# Shaping a minibinder against a Lactococcus DUF1934 protein

The starting design is an 80-residue minibinder that meets its target, a DUF1934 domain-containing protein from Lactococcus, with a helix, the loop after it and a strand.

Target sequence: MIIRNRIIIDGQEEFIRETFDGEVKKLGSKIALYYKNAEEEKVLIKFDEKELSMTRYAEKPVVMRFHKEMSTHTIYEGLGRLEIVTDGFHMDEGLNHVKLKYRLSQNDIPIGEYRMRIDWKRS

Starting design: MSRLFLKIIIKVLRRFVRKAALPFNLSVKEFRYRGREYLKIRVNGIIVYVYIEDGRAYVSWKRRGRDRFFRFIIDLEELQ

Structure prediction before any mutation:
Amino acid sequence: MIIRNRIIIDGQEEFIRETFDGEVKKLGSKIALYYKNAEEEKVLIKFDEKELSMTRYAEKPVVMRFHKEMSTHTIYEGLGRLEIVTDGFHMDEGLNHVKLKYRLSQNDIPIGEYRMRIDWKRS
Amino acid sequence: MSRLFLKIIIKVLRRFVRKAALPFNLSVKEFRYRGREYLKIRVNGIIVYVYIEDGRAYVSWKRRGRDRFFRFIIDLEELQ
């Protein structure tokens, strides 16, 4: 499983490519991806053509939801509520990738802009 | 969370964005130590401590599980 990120925070752009041993399952109309991240935390990604959710099982679980048509939010301990606006969402099940473009903000202060691509294989 | 603290957190995230975990493993806590107010930021595998004095944010950071601290300064005049 390959995850590519283009991240812009405070005017600085970074490109990050990560490779994980992941599992892929079909759960009804959704695809579920399961892996351990670089911090040894379990991560579950579930998506269809309209939305993607990403759950990081840290000491306190963090859920990020991305929706093609509406804003979502996430809560970080001590920082509070962050708004998520998804500007792009494209799933291609035949080519085994999903792509997102989104922005994070708090109280109308921009935190970062993100482009993420996930490529998976049947194991 | 004050606007100043959020802008400091954004500078910290910028400094450590190459630790690529999605979503961010982020938490923030305020605490007092030896008469100073500190901001503790956990971002991915990095622990960051910040205090503000004389128009500057003094930053000390370490990797989780390592003992060595590194330091840098954010000039608060660079923040809007």

All structures and outcomes here are computed, and none has been tested by experiment.

The binder's first helix lies across the target's I7, I9, I109 and I111, forming salt bridges to target D10 and E14. The following loop reaches target M54, R56 and M64, and the first strand makes a backbone hydrogen bond with target E77. Each step is compared with the baseline, the best design so far.

## Step 1: A21R

What happens when the binder's loop alanine 21 becomes arginine?

Result: The design is predicted to bind better and becomes the baseline. Alanine only grazes the target's E18, whereas arginine rests against target I16 and E18 and forms a salt bridge with the latter. Its reach and positive charge probably suit this acidic spot.

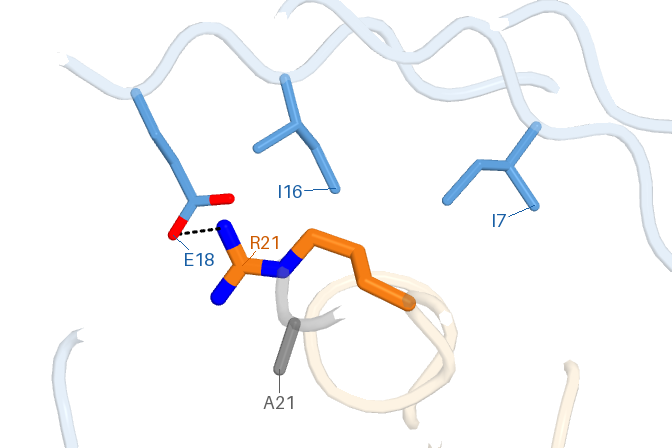
A21R near target I7, I16 and E18, with the old side chain gray, the new one orange and target residues blue. Throughout, dashed lines are the polar contacts of just the one model drawn; the discussion ignores those that don't recur across predictions.

## Step 2: M1F/P23E

How does the binder fare with phenylalanine at its N-terminus and glutamate in the loop?

Result: It ranks lower, so the baseline stays. Either residue at position 1 touches target L79. Binder P23 nestles against target M54, R56, V62 and M64, but glutamate keeps only the M54 packing and the backbone bond to R56. It also brings negative charge near target E18, making it the likelier cause.

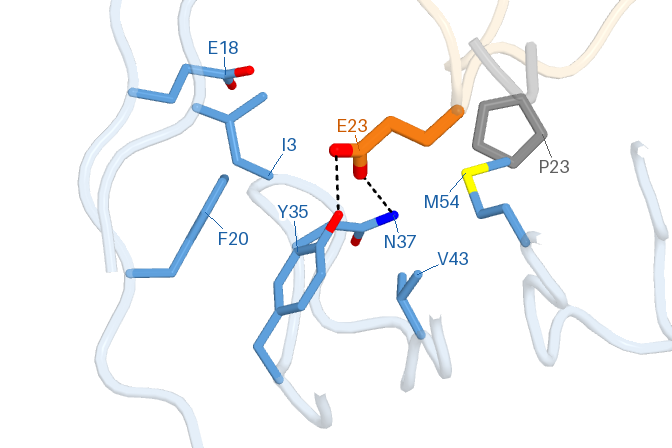
P23E among target E18, F20, Y35, N37 and M54.

## Step 3: L13M/R64K

What follows from methionine in the helix and lysine in a later loop?

Result: The pair is expected to enhance affinity, and both are carried forward. Binder position 13 switches from target I9 to I111, while position 64 has no lasting contact before or after. Binder R14, R18 and R21 gain hydrogen bonds involving backbone atoms, though L22 loses some packing. Flexible methionine may fit better, but its effect is not isolated.

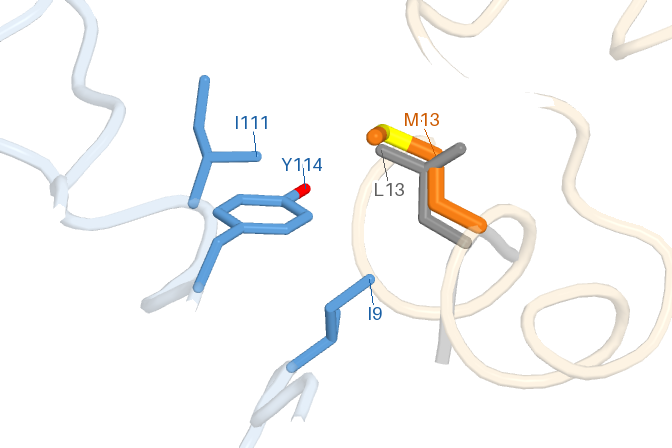
L13M beside target I9, I111 and Y114.

## Step 4: L6W/R21N

What do tryptophan in the helix and asparagine in the loop bring?

Result: The variant is predicted to bind far worse and is dropped. Binder L6 fits against target Q106, I109 and I111, while bulky tryptophan meets L79 and N107 instead, and the binder shifts. Asparagine loses arginine's salt bridges to target E18 and E39, keeping only a backbone bond to R56. Either replacement could be responsible.

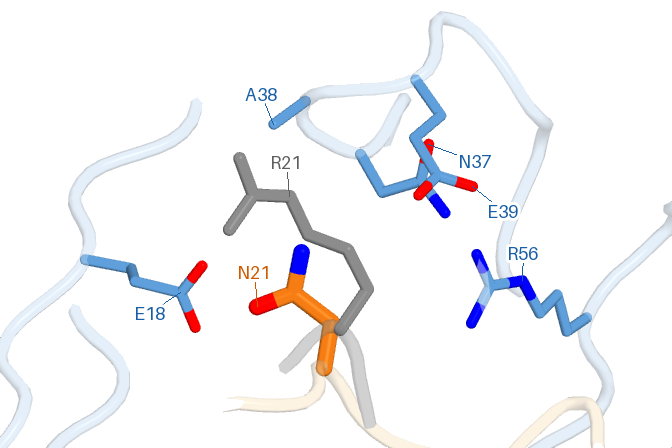
R21N near target E18, A38, E39 and R56.

## Step 5: F24P

How does proline compare with phenylalanine at loop position 24?

Result: It ranks much lower, leaving the baseline unchanged. The binder keeps its backbone hydrogen bond to target Y76 but loses the side-chain packing against Y76, M64 and L104. Proline probably offers this hydrophobic patch too little, and it may also constrain the loop.

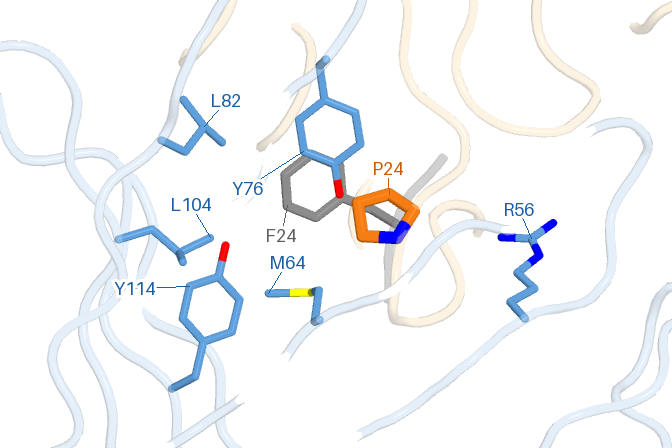
F24P beside target M64, Y76 and L104.

## Step 6: R14H/N44Y

What if histidine enters the helix and tyrosine enters loop position 44?

Result: These replacements are expected to reduce affinity sharply, and neither is kept. In the baseline, binder R14 lies along target I9, D10 and Q12, with a salt bridge to D10, and binder N44 hydrogen-bonds to target R56. The variant cannot be placed reliably on the target, so its contacts are unknown. Shorter, mostly neutral histidine may be a poor partner for the aspartate.

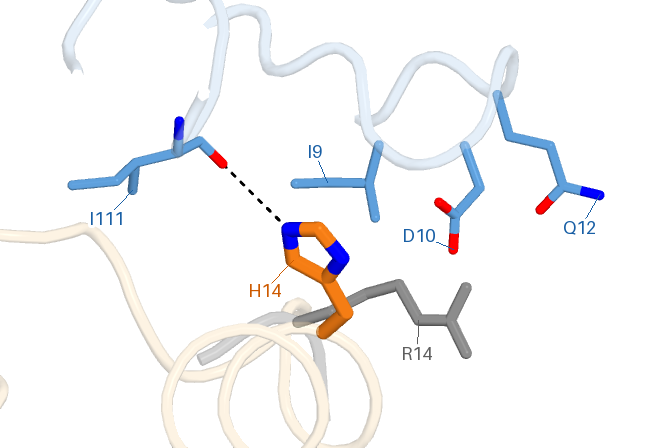
R14H near target I9, D10, Q12 and I111.

## Step 7: A20I

What does isoleucine do in place of the loop's alanine 20?

Result: The design ranks far lower and is set aside. Neither side chain holds a contact with the target. Nearby, binder L22 trades target N5 for M54 and M64, and binder R21 stops packing against target R56. The loop may be rearranging, but the contacts do not explain so large a drop.

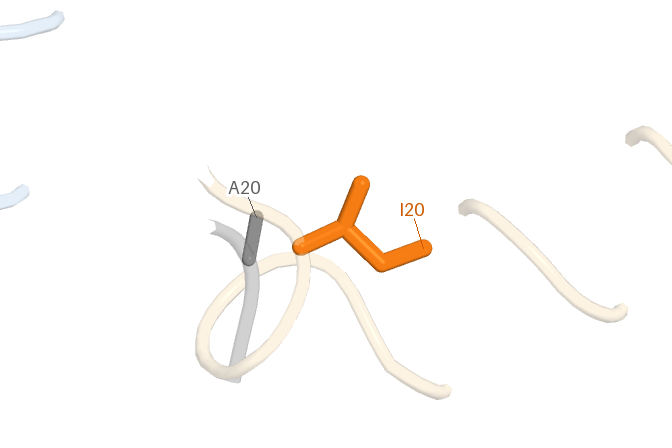
A20I, with no target residue close enough to be drawn.

## Step 8: R3I/R21Q/L26F

How do replacements in the helix, loop and first strand act together?

Result: The combination is predicted to bind worse, and the baseline holds. Isoleucine loses binder R3's contact with target I109. Glutamine offers one hydrogen bond to target E18 where arginine has salt bridges to E18 and E39. Phenylalanine, like leucine, touches target Y76 and L79, so the first two replacements are the likelier causes.

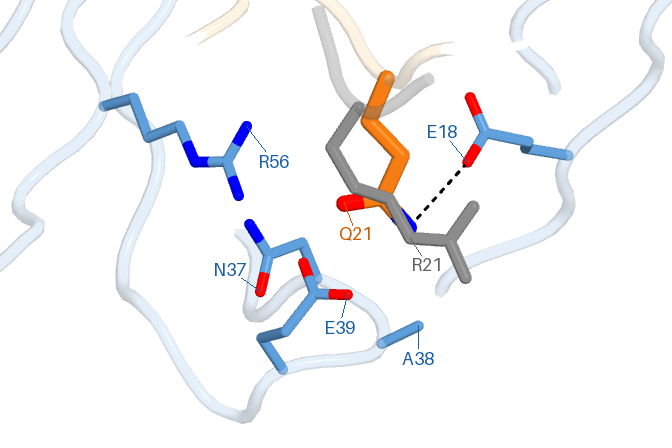
R21Q near target E18, A38, E39 and R56.

## Step 9: F24I/N44E/D75P

What comes of isoleucine and glutamate in two loops, with proline in the fifth strand?

Result: The trio ranks higher and forms the new baseline. Binder I24 retains the packing and backbone bond with target Y76, though it no longer reaches M64 or L104. Binder E44 turns a hydrogen bond with target R56 into a salt bridge, and position 75 stays off the interface. The charge pairing plausibly helps, but no replacement is tested alone.

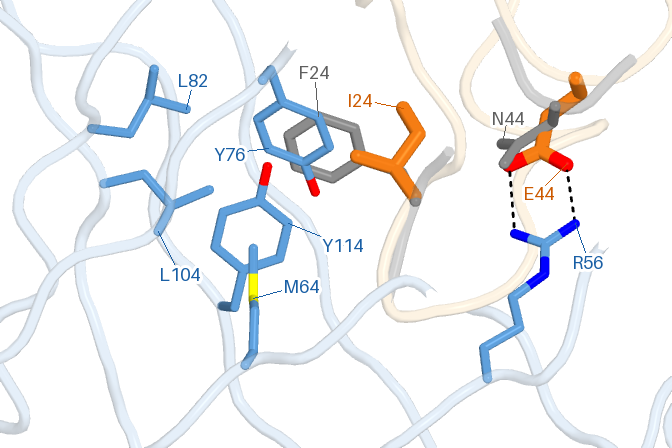
F24I/N44E around target R56, M64, Y76 and L104.

## Step 10: A20V/E44D

What happens with valine at loop position 20 and a shorter acid at 44?

Result: The design ranks about the same, so the baseline is retained. Aspartate preserves the salt bridge to target R56, suggesting that either acid serves. Valine, like alanine, finds no steady partner on the target. Binder R21 loses its salt bridge to target E39 but gains contact with A38.

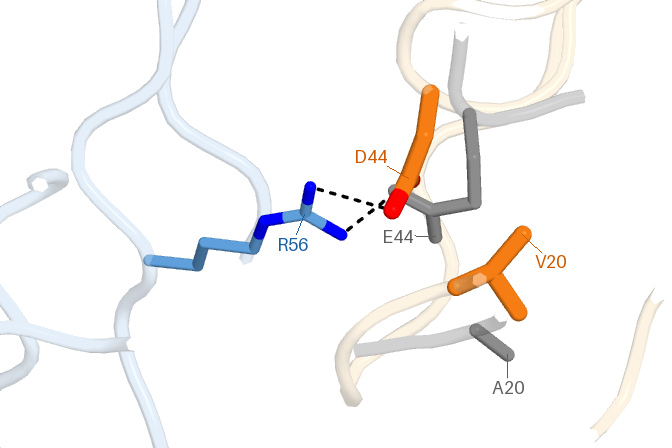
E44D/A20V with target R56.

## Step 11: R3L/R21N/L22D

How does the binder respond to leucine in the helix plus asparagine and aspartate in the loop?

Result: It is predicted to bind much worse, and the replacements are discarded. No dependable binding arrangement emerges. In the baseline, binder R3 touches target I109, R21 pairs with target E39, and L22 leans on target N5. Removing two positive charges and adding a negative one may be unfavorable against this acid-rich face.

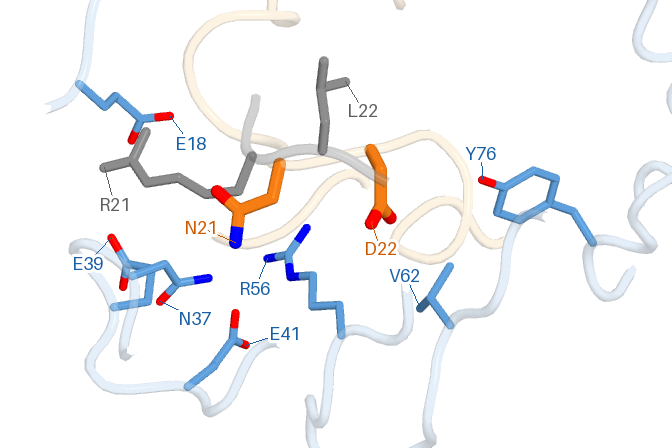
R21N/L22D laid onto the baseline's pose, near target E18, E39, E41 and R56.

## Step 12: L6E

What is the effect of glutamate at helix position 6?

Result: It is expected to reduce affinity greatly and is not kept. Leucine's packing against target Q106, I109 and I111 gives way to a hydrogen bond with N107, and binder K11 loses its salt bridge to target D10. A charged group probably cannot settle against the two isoleucines.

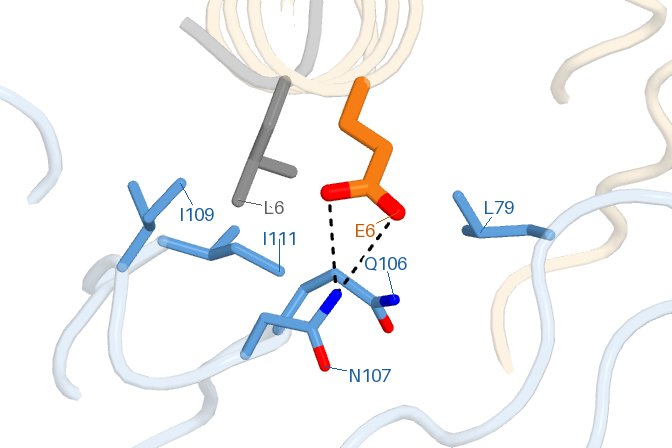
L6E beside target Q106, N107, I109 and I111.

## Step 13: I10S

How does serine compare with isoleucine at helix position 10?

Result: It ranks far lower, so isoleucine stays. Binder I10 rests on target I111, while small, polar serine touches I109 instead. Binder L6 also loses both of these target isoleucines, suggesting that positions 6 and 10 seat the helix together.

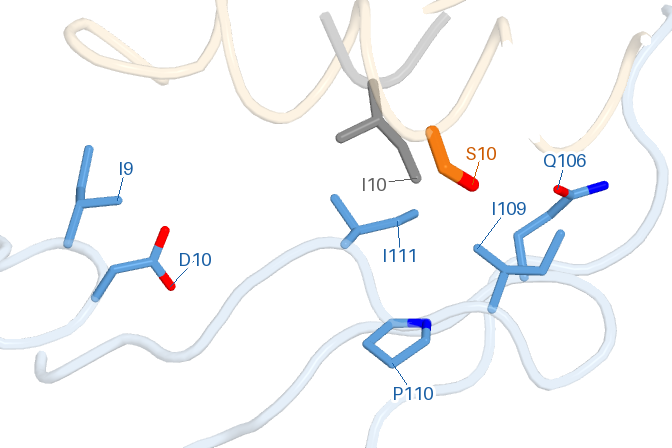
I10S near target Q106, I109, P110 and I111.

## Step 14: M1L/R14Q

What follows from leucine at the N-terminus and glutamine in the helix?

Result: The pair is predicted to bind far worse, and the baseline stands. Leucine keeps methionine's contact with target L79. Glutamine still touches target I9 but loses D10 and Q12, hydrogen-bonding to the backbone of target I111 instead. Losing arginine's hold around D10 is the likelier explanation.

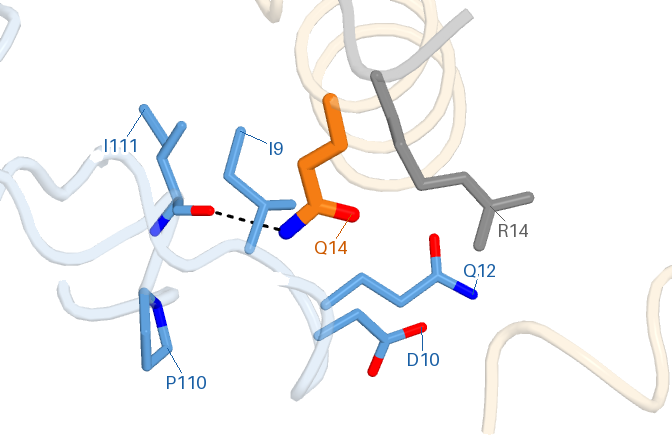
Position 14's R14Q replacement near target I9, D10, Q12 and I111.

## Step 15: L6P/R14K/L26I

What do proline and lysine in the helix do alongside isoleucine in the first strand?

Result: The design ranks much lower and is dropped. Proline, which tends to disrupt helices, gives up binder L6's packing and only brushes target N107. Lysine keeps the salt bridge to target D10 but loses Q12, while binder I26 keeps target Y76 and adds L79. Proline is the main suspect, though lysine may contribute.

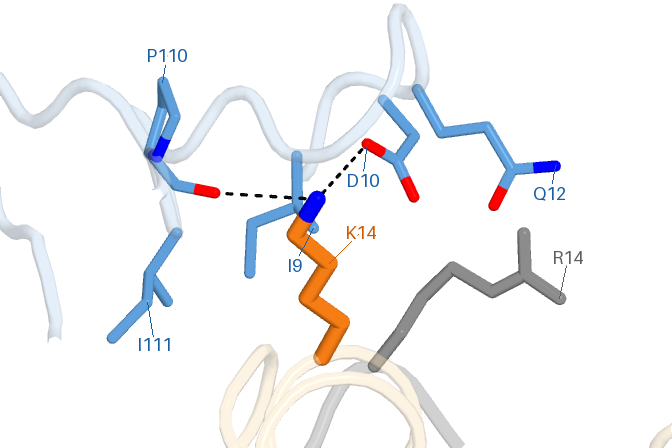
R14K near target I9, D10, Q12 and P110.

## Step 16: K11E/R21H/P23F

What happens with glutamate in the helix and two aromatic residues in the loop?

Result: They are expected to reduce affinity substantially, and none is adopted. Reversing binder K11's charge removes its salt bridge to target D10. Histidine loses target E39 and R56, only skimming I7 and Y114. Phenylalanine retains proline's packing partners but not its backbone bond to target R56. The binder shifts, perhaps because both salt bridges are gone.

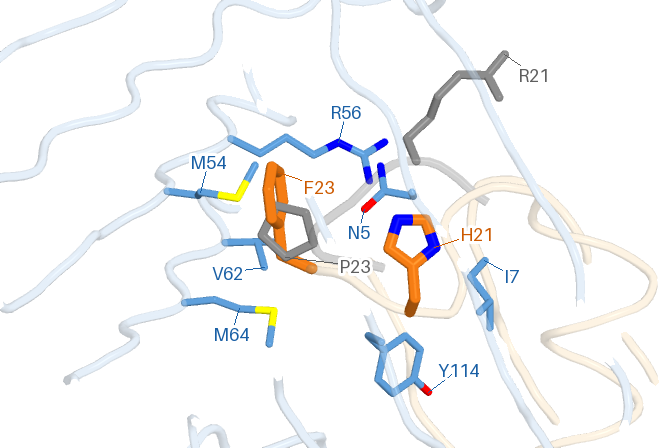
P23F/R21H among target I7, M54, R56, V62, M64 and Y114.

## The final design

The best design comes from step 9 and carries L13M, A21R, F24I, N44E, R64K and D75P. It ranks far above the start, with a confidently predicted interface.

Final sequence: MSRLFLKIIIKVMRRFVRKARLPINLSVKEFRYRGREYLKIRVEGIIVYVYIEDGRAYVSWKRKGRDRFFRFIIPLEELQ

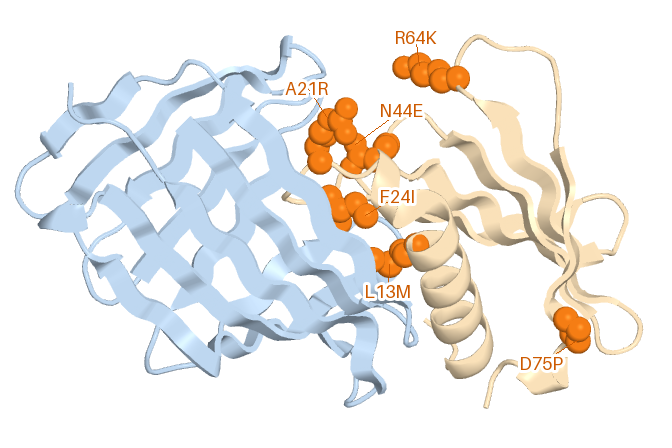
The final complex, with the target pale blue, the binder pale orange and side chains that differ from the start as orange spheres.

## What this target wants from a binder

The predictions favor a helix with aliphatic side chains at binder positions 6, 10 and 13, covering target I109 and I111. They also favor matched charges: binder K11 and R14 at target D10, R18 at target E14, R21 near target E18 and E39, and an acid at binder 44 opposite target R56. In the loop and first strand, the favored design sets P23 against target M54, V62 and M64, puts a hydrophobic residue at 24 on target Y76, and bonds V28's backbone to target E77.

The clearest replacements to avoid, each tested alone, are glutamate at binder position 6, serine at 10, isoleucine at 20 and proline at 24. Every variant that gives up R14 or R21 also ranks lower, as does the one with an acid at 23, although other replacements always accompany these.